# Fitting a nanobody to the BACK domain of KBTBD2

How can a nanobody grip a surface that mixes oily and charged side chains? The target is the BACK domain of Kelch repeat and BTB domain-containing protein 2 from Pongo abelii, and the site spans helices and a loop. Covering nonpolar groups is generally favorable, whereas a polar group taken out of water needs a new partner.

Target sequence: CVRLLSFADLFSCEELKQSAKRMVEHKFTAVYHQDAFMQLSHDLLIDILSSDNLNVEKEETVREAAMLWLEYNTESRSQYLSSVLSQIRIDALSEVT

Starting nanobody: QVQLVEYGGGSVQAGGYLRLSCVASGSIFILLIMGWYRQAPGKERELVASIDYIGTTNYADSVKGRFTISRDNAKNTVYLQMNSLKPEDTAVYYCAARRFSTREYAYWGQGTQVTVSS

Predicted starting complex, target first:
């Protein structure tokens, strides 16, 4: 379903995109480790992570997904640190003790 | 790759204090889990303290209450404040880093000597 979401978004197929998004939300814990998840665009990642409909038991799962996505390609994805980390409530510029 | 450089080692009398710092480069610091290890002569390297990307800390029992690890993400720096130092704290202290997705610390500094005299 993750590959279908990216495909639907690429070709601006809104009805298909929303259907695929609901499938990703429902199966989130099963799919966030997949290579297709690691290849989501920044905008789709944010759309998924911000969803109130994610089928997860713990917020830690959402944090793990975000961190894995960022780590998959740190060179190209460093520009997205603030936006992605804000979805999991990590301040990229704050001092941490 | 990640490069780590330690600062702040030296010699102090027992009961004294030192602050170590470690500056990281070559990767995105906020994504790293940072740790301090030490190795005394004839002993194995041991974890002293660690701090993750959200600030969760862990300490070796031997240093709890005396040592504090912290990080400054804006300066790509991790610190170890060492208070109430004892001769048994004498060791080479190493900064270490790992990625979130790995369990092993893969990046290491050159080490800095800490010597505590009685």
């Amino acid at each position: 379903c993750v590959r279908l979401l990216s495909f639907a978004d690429l070709f601006s197929c809104e009805e298909l995109k929303q259907s695929a998004k609901r499938m990703v939300e429902h199966k989130f814990t099963a799919v966030y480790h997949q290579d297709a998840f690691m290849q989501l665009s920044h905008d789709l990642l944010i759309d998924i992570l911000s969803s109130d409909n994610l089928n997860v038991e713990k917020e830690e799962t959402v944090r793990e997904a975000a961190m894995l996505w960022l780590e998959y390609n740190t060179e190209s994805r460093s520009q997205y640190l603030s936006s992605v980390l804000s979805q999991i409530r990590i301040d990229a510029l704050s001092e941490v003790t | 790759q990640v490069q780590l450089v330690e600062y702040g080692g030296g010699s102090v009398q027992a009961g004294g204090y030192l602050r170590l710092s470690c500056v990281a480069s070559g990767s995105i610091f906020i994504l790293l889990i940072m740790g301090w290890y030490r190795q005394a002569p004839g002993k194995e390297r041991e974890l002293v303290a660690s701090i993750d990307y959200i600030g969760t800390t862990n300490y070796a029992d031997s240093v709890k209450g005396r040592f504090t690890i912290s990080r400054d993400n804006a300066k790509n720096t991790v610190y170890l404040q060492m208070n109430s130092l004892k001769p048994e704290d004498t060791a080479v202290y190493y900064c270490a880093a790992r990625r979130f997705s790995t369990r092993e610390y893969a990046y290491w500094g050159q080490g800095t000597q800490v010597t505590v005299s009685s």

All structures and binding effects described here are computed, and none is measured. Both chains are numbered sequentially, without antibody numbering conventions. Every edit is made in the nanobody, and each mutant is built on and compared with the current lead, the best design so far. The starting design has no reliable predicted pose.

## Mutant 1

What follows from changing phenylalanine 100 to tyrosine in CDR3, where the unsettled pose shows no dependable contacts? Predicted binding is essentially unchanged, and the starting design stays. The pose remains uncertain, so little can be learned about the added hydroxyl.

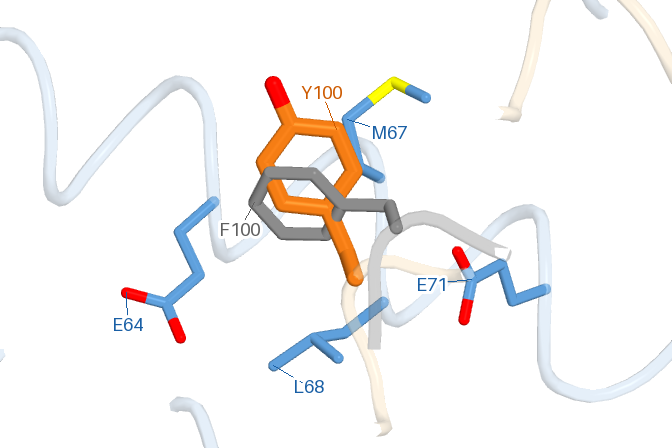
Phenylalanine 100 to tyrosine near target Glu64, Met67, Leu68 and Glu71, with the old side chain gray, the new one orange and target residues blue. Each close-up shows one of several predicted models, with close polar atoms joined by dashes; the text goes by what most predictions agree on, which may be fewer bonds.

## Mutant 2

CDR2's Tyr53 also has no established partners, so what does tyrosine 53 to valine do? Predicted binding is about the same, and the edit is dropped. Valine does rest against target Met67 and Leu81, but these nonpolar contacts bring no evident gain.

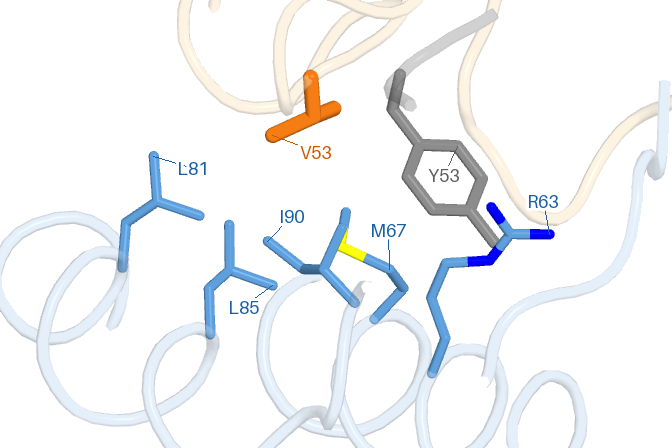
Tyrosine 53 to valine, with target Met67, Leu81, Leu85 and Ile90.

## Mutant 3

Gly55 in CDR2 has neither a side chain nor a known contact. What is the effect of glycine 55 to arginine? Predicted binding is improved, and this mutant becomes the current lead. Arginine only grazes target Ser94, Glu95 and Thr97, though attraction to the negative Glu95 may help position the loop.

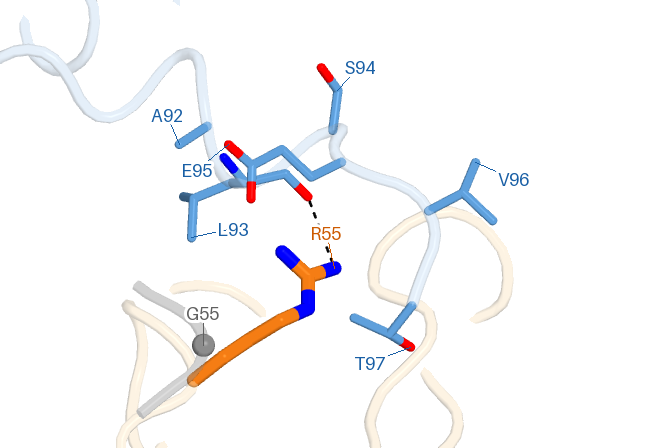
Glycine 55 to arginine beside target Ser94, Glu95 and Thr97.

## Mutant 4

Tyr53 now lies against target Met67 and Ile90. How does tyrosine 53 to histidine fare? Predicted binding is weaker, and tyrosine stays. The complex loses its defined pose, perhaps because the smaller, more polar ring suits these oily neighbors less well.

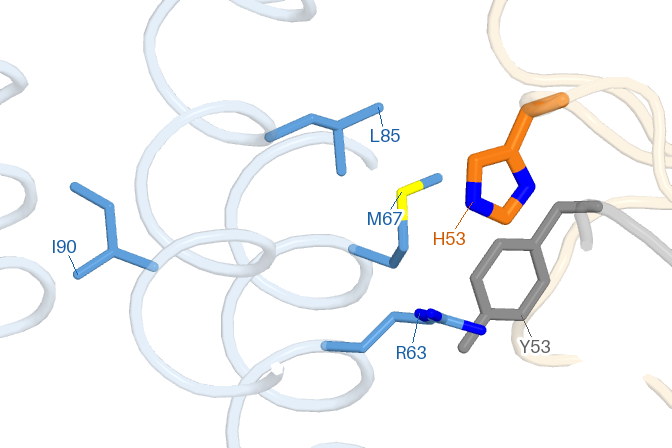
Tyrosine 53 to histidine, with target Arg63, Met67, Leu85 and Ile90.

## Mutant 5

In CDR1, Leu31 nestles against target Met67, Leu70 and Leu81. What happens with leucine 31 to asparagine? Predicted binding is sharply reduced, with no dependable pose, so leucine is kept. Asparagine is similar in size, but its amide would probably give up water without finding hydrogen-bond partners in this nonpolar patch.

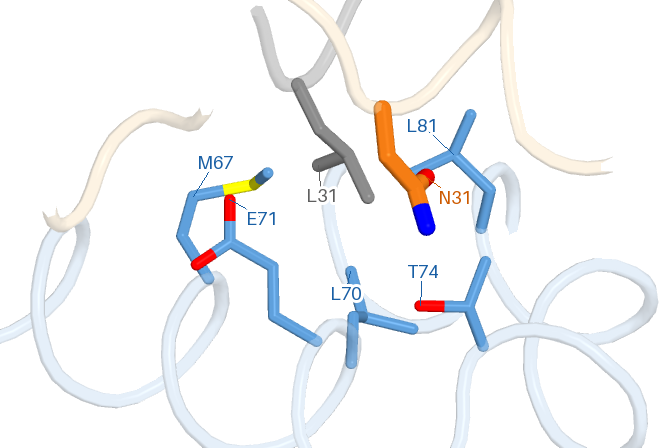
Leucine 31 to asparagine among target Met67, Leu70 and Leu81.

## Mutant 6

In CDR2, Asp52 makes no consistent contact and Ile54 touches target Ile90. What comes of aspartate 52 to leucine together with isoleucine 54 to proline? Predicted binding is much stronger, and both edits enter the current lead.

The pose shifts, placing Leu52 against target Arg63 and Pro54 against target Ile90 and Leu93. The nanobody's Tyr53 backbone and Thr56 gain hydrogen bonds to Arg63, and Tyr53 trades target Ile90 for Leu85. Nanobody Ile28 leaves target Ser78 and Leu81. Leucine may cover the hydrocarbon stem of Arg63 while proline stiffens the loop, but their contributions cannot be separated.

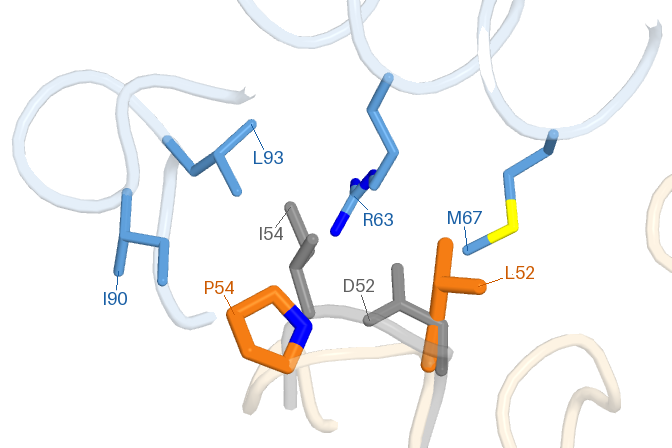
Aspartate 52 to leucine and isoleucine 54 to proline, with target Arg63, Ile90 and Leu93.

## Mutant 7

With Pro54 seated on target Ile90 and Leu93, what does proline 54 to lysine do? Predicted binding is much weaker, and proline stays. No clear pose emerges. Isoleucine and proline both offer Ile90 a nonpolar surface, whereas lysine likely brings an unwelcome charge.

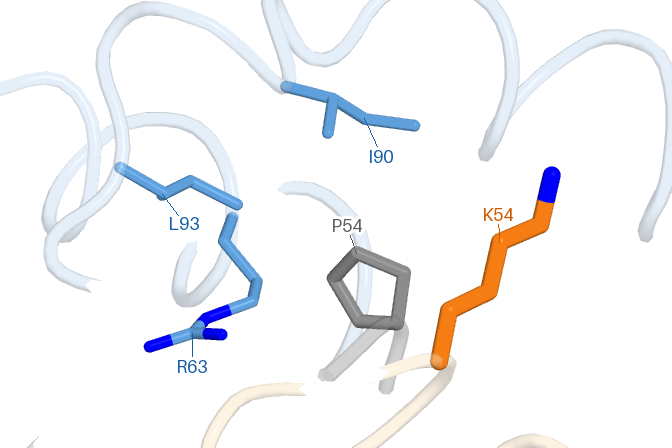
Proline 54 to lysine near target Arg63, Ile90 and Leu93.

## Mutant 8

Arg55 now forms a salt bridge with target Glu95. Thr56 hydrogen-bonds to target Arg63 and the Ser94 backbone, and touches Val96 and Thr97. How do arginine 55 to tryptophan and threonine 56 to asparagine perform together? Predicted binding is greatly reduced, and neither is kept.

In a shifted pose, tryptophan spreads over target Arg63, Leu85, Ile88, Ile90 and Leu93, while asparagine retains only Val96. Nanobody Leu52 and Tyr53 lose their hold on Arg63, and Ile30 loses target Leu85. The new packing apparently cannot repay the lost interactions.

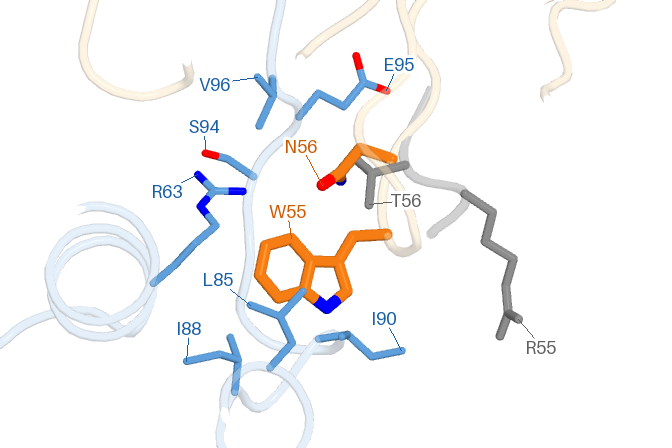
Arginine 55 to tryptophan and threonine 56 to asparagine, with target Arg63, Ile90, Glu95 and Val96.

## Mutant 9

Leu31 covers target Met67, Leu70 and Leu81, and Leu52 leans on target Arg63. What results from leucine 31 to serine plus leucine 52 to asparagine? Predicted binding is far weaker, so both leucines remain.

Serine merely brushes target Met67 and Glu71, and asparagine scarcely reaches Arg63. Nanobody Ile28 regains target Ser78 and Leu81, and Thr56 meets target Glu95. Lost nonpolar packing probably outweighs these gains, in line with mutant 5, although either edit could be responsible.

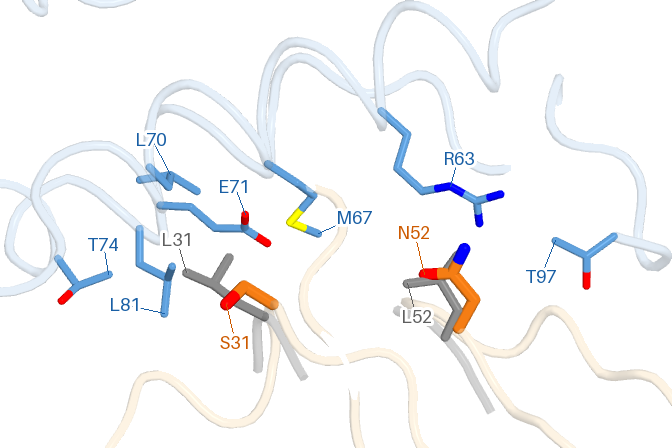
Leucine 31 to serine and leucine 52 to asparagine, with target Arg63, Met67, Leu70 and Leu81.

## Mutant 10

In CDR1, Ser27 skims target Ser78 and Leu81, while Ile30 rests on Leu81 and Leu85. What about serine 27 to arginine with isoleucine 30 to valine? Predicted binding is improved, and the pair is carried forward. Arginine hydrogen-bonds to Ser78, and valine keeps both leucine contacts. The added bond is a plausible explanation, but neither edit is tested alone.

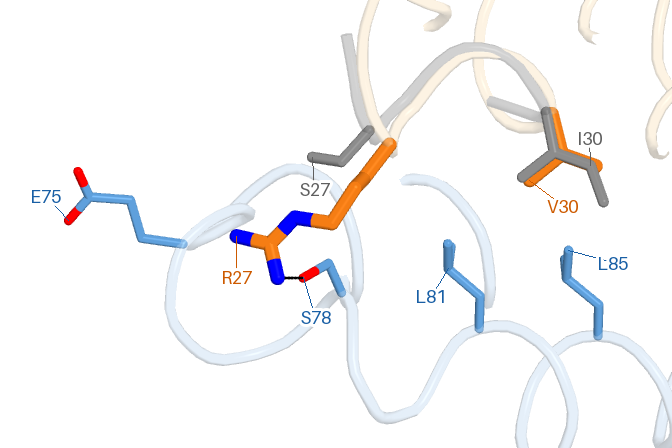
Serine 27 to arginine and isoleucine 30 to valine, with target Ser78, Leu81 and Leu85.

## Mutant 11

Arg55 pairs with target Glu95, and Thr56 links target Arg63 to the loop around Ser94. What do arginine 55 to lysine and threonine 56 to proline do? Predicted binding is much weaker, and the current lead stands.

Lysine keeps the salt bridge, touches target Leu93 and hydrogen-bonds to the Ile90 and Leu93 backbones. Nanobody Tyr59 and Lys64 also reach target Val96 and Thr97, respectively. Proline, however, hardly meets Val96, and nanobody Thr57 loses its backbone hydrogen bonds with target Glu95 and Thr97. Lacking a hydroxyl and constraining the backbone, proline is the likelier cause, though this is not isolated.

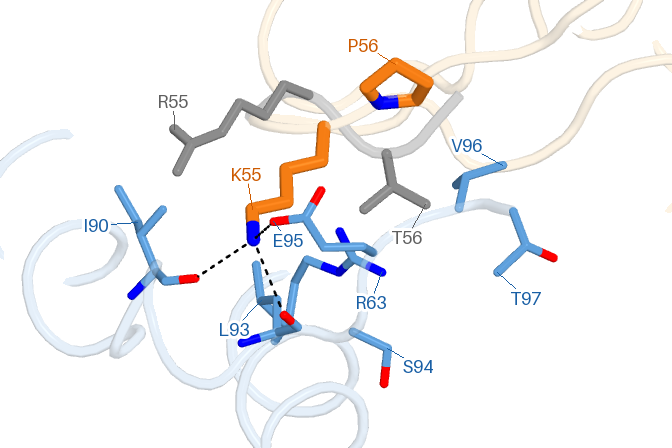
Arginine 55 to lysine and threonine 56 to proline, with target Arg63, Leu93, Ser94 and Glu95.

## Mutant 12

What does threonine 56 to lysine do alone, given threonine's bonds to target Arg63 and Ser94 and its contact with Val96 and Thr97? Predicted binding is strongly reduced, and threonine stays. The pose becomes unreliable. As with asparagine and proline, the likely problem is the loss of a short, well-placed hydroxyl, and lysine may also repel Arg63.

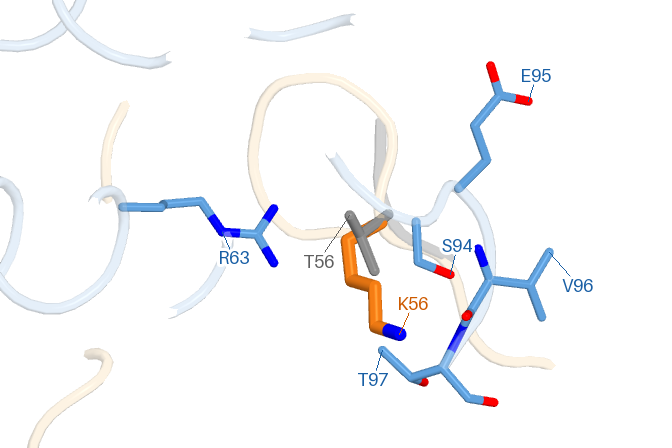
Threonine 56 to lysine near target Arg63, Ser94, Val96 and Thr97.

## Mutant 13

Ser101 in CDR3 hydrogen-bonds to target Glu71 through both backbone and side chain. What is the effect of serine 101 to aspartate? Predicted binding is far weaker, and the edit is discarded. The nanobody adopts a different pose, with aspartate against target Arg63, Glu64 and Met67. Replacing a hydrogen-bond donor with a negative charge probably drives the loop away from Glu71.

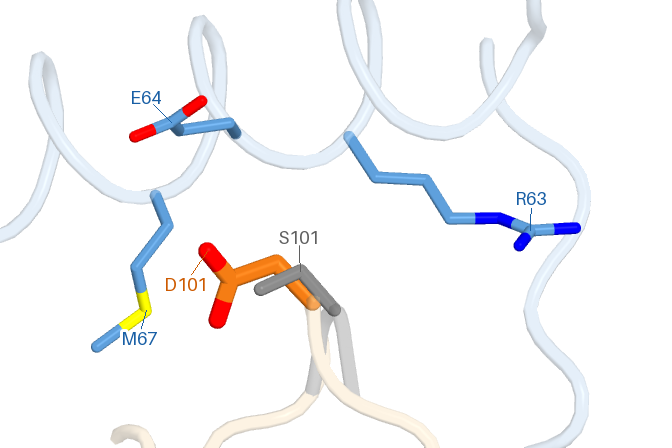
Serine 101 to aspartate, with target Arg63, Glu64 and Met67.

## Mutant 14

Val30 sits on target Leu81 and Leu85, and Arg55 pairs with target Glu95. How does valine 30 to phenylalanine fare alongside arginine 55 to glycine? Predicted binding is greatly reduced, and both are set aside. No trustworthy pose remains. The ring may crowd a space that accepts valine or isoleucine, and glycine cannot form the salt bridge; either could explain the result.

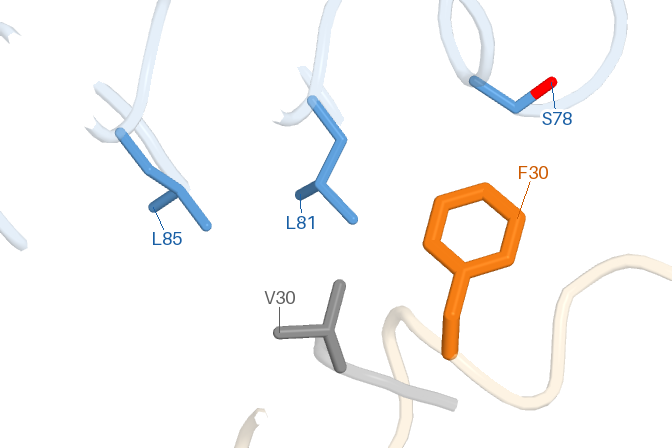
Valine 30 to phenylalanine, with target Ser78, Leu81 and Leu85.

## Mutant 15

Arg99 in CDR3 lies against target Glu71. What does arginine 99 to lysine bring? Predicted binding is practically unchanged, so arginine stays. Lysine makes the same contact, suggesting that either long, positive side chain serves.

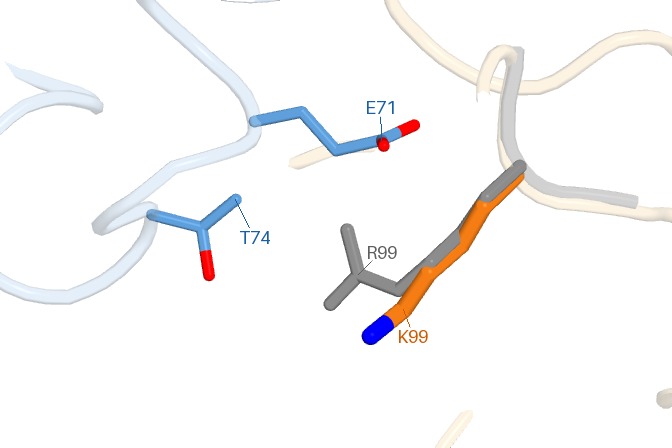
Arginine 99 to lysine beside target Glu71 and Thr74.

## Mutant 16

Phe100 now touches target Glu64, Met67 and Leu68, and its backbone hydrogen-bonds to Glu71. What does phenylalanine 100 to tyrosine do in this setting? Predicted binding is stronger, and this mutant becomes the current lead.

Tyrosine keeps only the Met67 contact and the backbone bond. Nanobody Leu31 gains target Glu71, while Pro54 loses target Leu93 and Thr56 loses target Val96. These contacts do not explain the gain. The same edit is neutral in mutant 1, so its value seems to depend on the rest of the design.

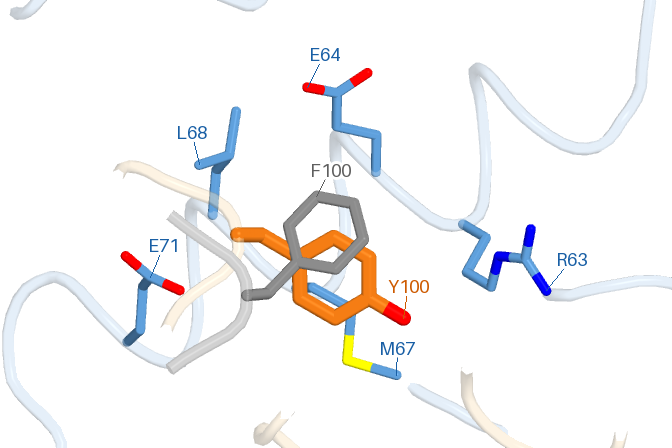
Phenylalanine 100 to tyrosine, with target Glu64, Met67, Leu68 and Glu71.

## Mutant 17

Pro54 touches target Ile90, and Thr56 bonds to target Arg63 and the Ser94 backbone. What follows from proline 54 to glutamate with threonine 56 to isoleucine? Predicted binding is much weaker, and neither edit survives. The pose is unresolved. A charge beside Ile90 and a missing hydroxyl could each be costly, echoing mutants 7 and 12.

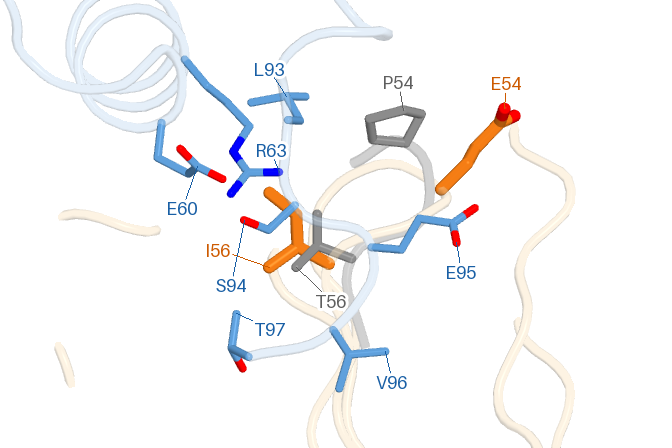
Proline 54 to glutamate and threonine 56 to isoleucine, with target Arg63, Leu93, Ser94 and Glu95.

## Mutant 18

In CDR2, Thr57 pairs backbone to backbone with target Glu95 and Thr97, while Asn58 just grazes Thr97. What comes of threonine 57 to asparagine and asparagine 58 to tyrosine? Predicted binding is sharply reduced, and the current lead is retained.

Asn57 only brushes Glu95, and Tyr58 finds no lasting partner. Nanobody Arg55 gains target Ile90, and Leu31 loses target Glu71. Branched threonine favors an extended backbone, which may support the pairing, but either edit could disrupt it.

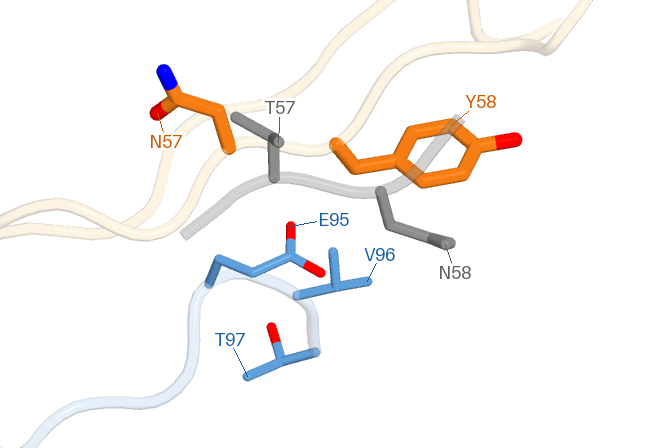
Threonine 57 to asparagine and asparagine 58 to tyrosine beside target Glu95, Val96 and Thr97.

## What the target wants

The best design is mutant 16, which carries Arg27, Val30, Leu52, Pro54, Arg55 and Tyr100. Its predicted binding is far stronger than that of the starting nanobody, and its interface is modelled with confidence.

Final nanobody: QVQLVEYGGGSVQAGGYLRLSCVASGRIFVLLIMGWYRQAPGKERELVASILYPRTTNYADSVKGRFTISRDNAKNTVYLQMNSLKPEDTAVYYCAARRYSTREYAYWGQGTQVTVSS

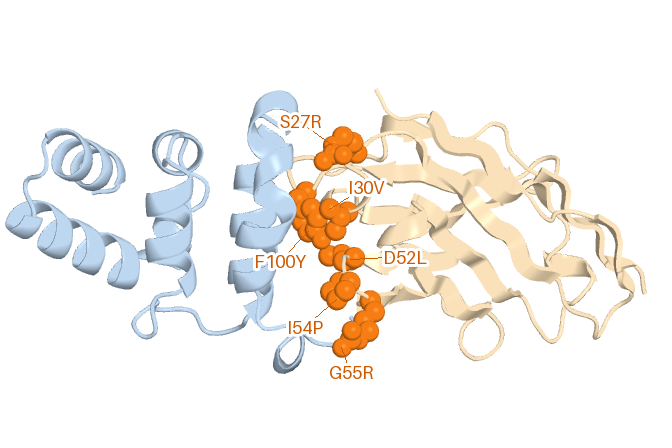
The final complex, with the target pale blue, the nanobody pale orange and side chains that differ from the start as orange spheres.

In CDR1, the predictions favor aliphatic side chains: Val30 on target Leu81 and Leu85, and Leu31 on target Leu70, Glu71 and Leu81, with Ile28 alongside on target Thr74.

In CDR2, they favor nonpolar packing, with Leu52 on target Arg63, Tyr53 on target Met67 and Leu85, and Pro54 on target Ile90. Hydrogen bonds complete this grip. The Tyr53 backbone binds Arg63, Thr56 bridges Arg63 and the target's Ser94 backbone, and Thr57 pairs with the target's backbone at Glu95 and Thr97. Arginine is preferred to glycine at nanobody position 55, although its salt bridge to Glu95 is not a firm feature of the final model.

CDR3 gathers around target Glu71, with arginine or lysine at 99, a tyrosine at 100 that also covers target Met67, and a small hydrogen-bond donor at 101.

The predictions argue against polar residues at nanobody position 31, histidine at 53, charge at 54, replacing Thr56 and an acid at 101. On the weaker evidence of paired edits, they also discourage a bulky ring at 30 or 55 and changes that disturb the backbone pairing at 57.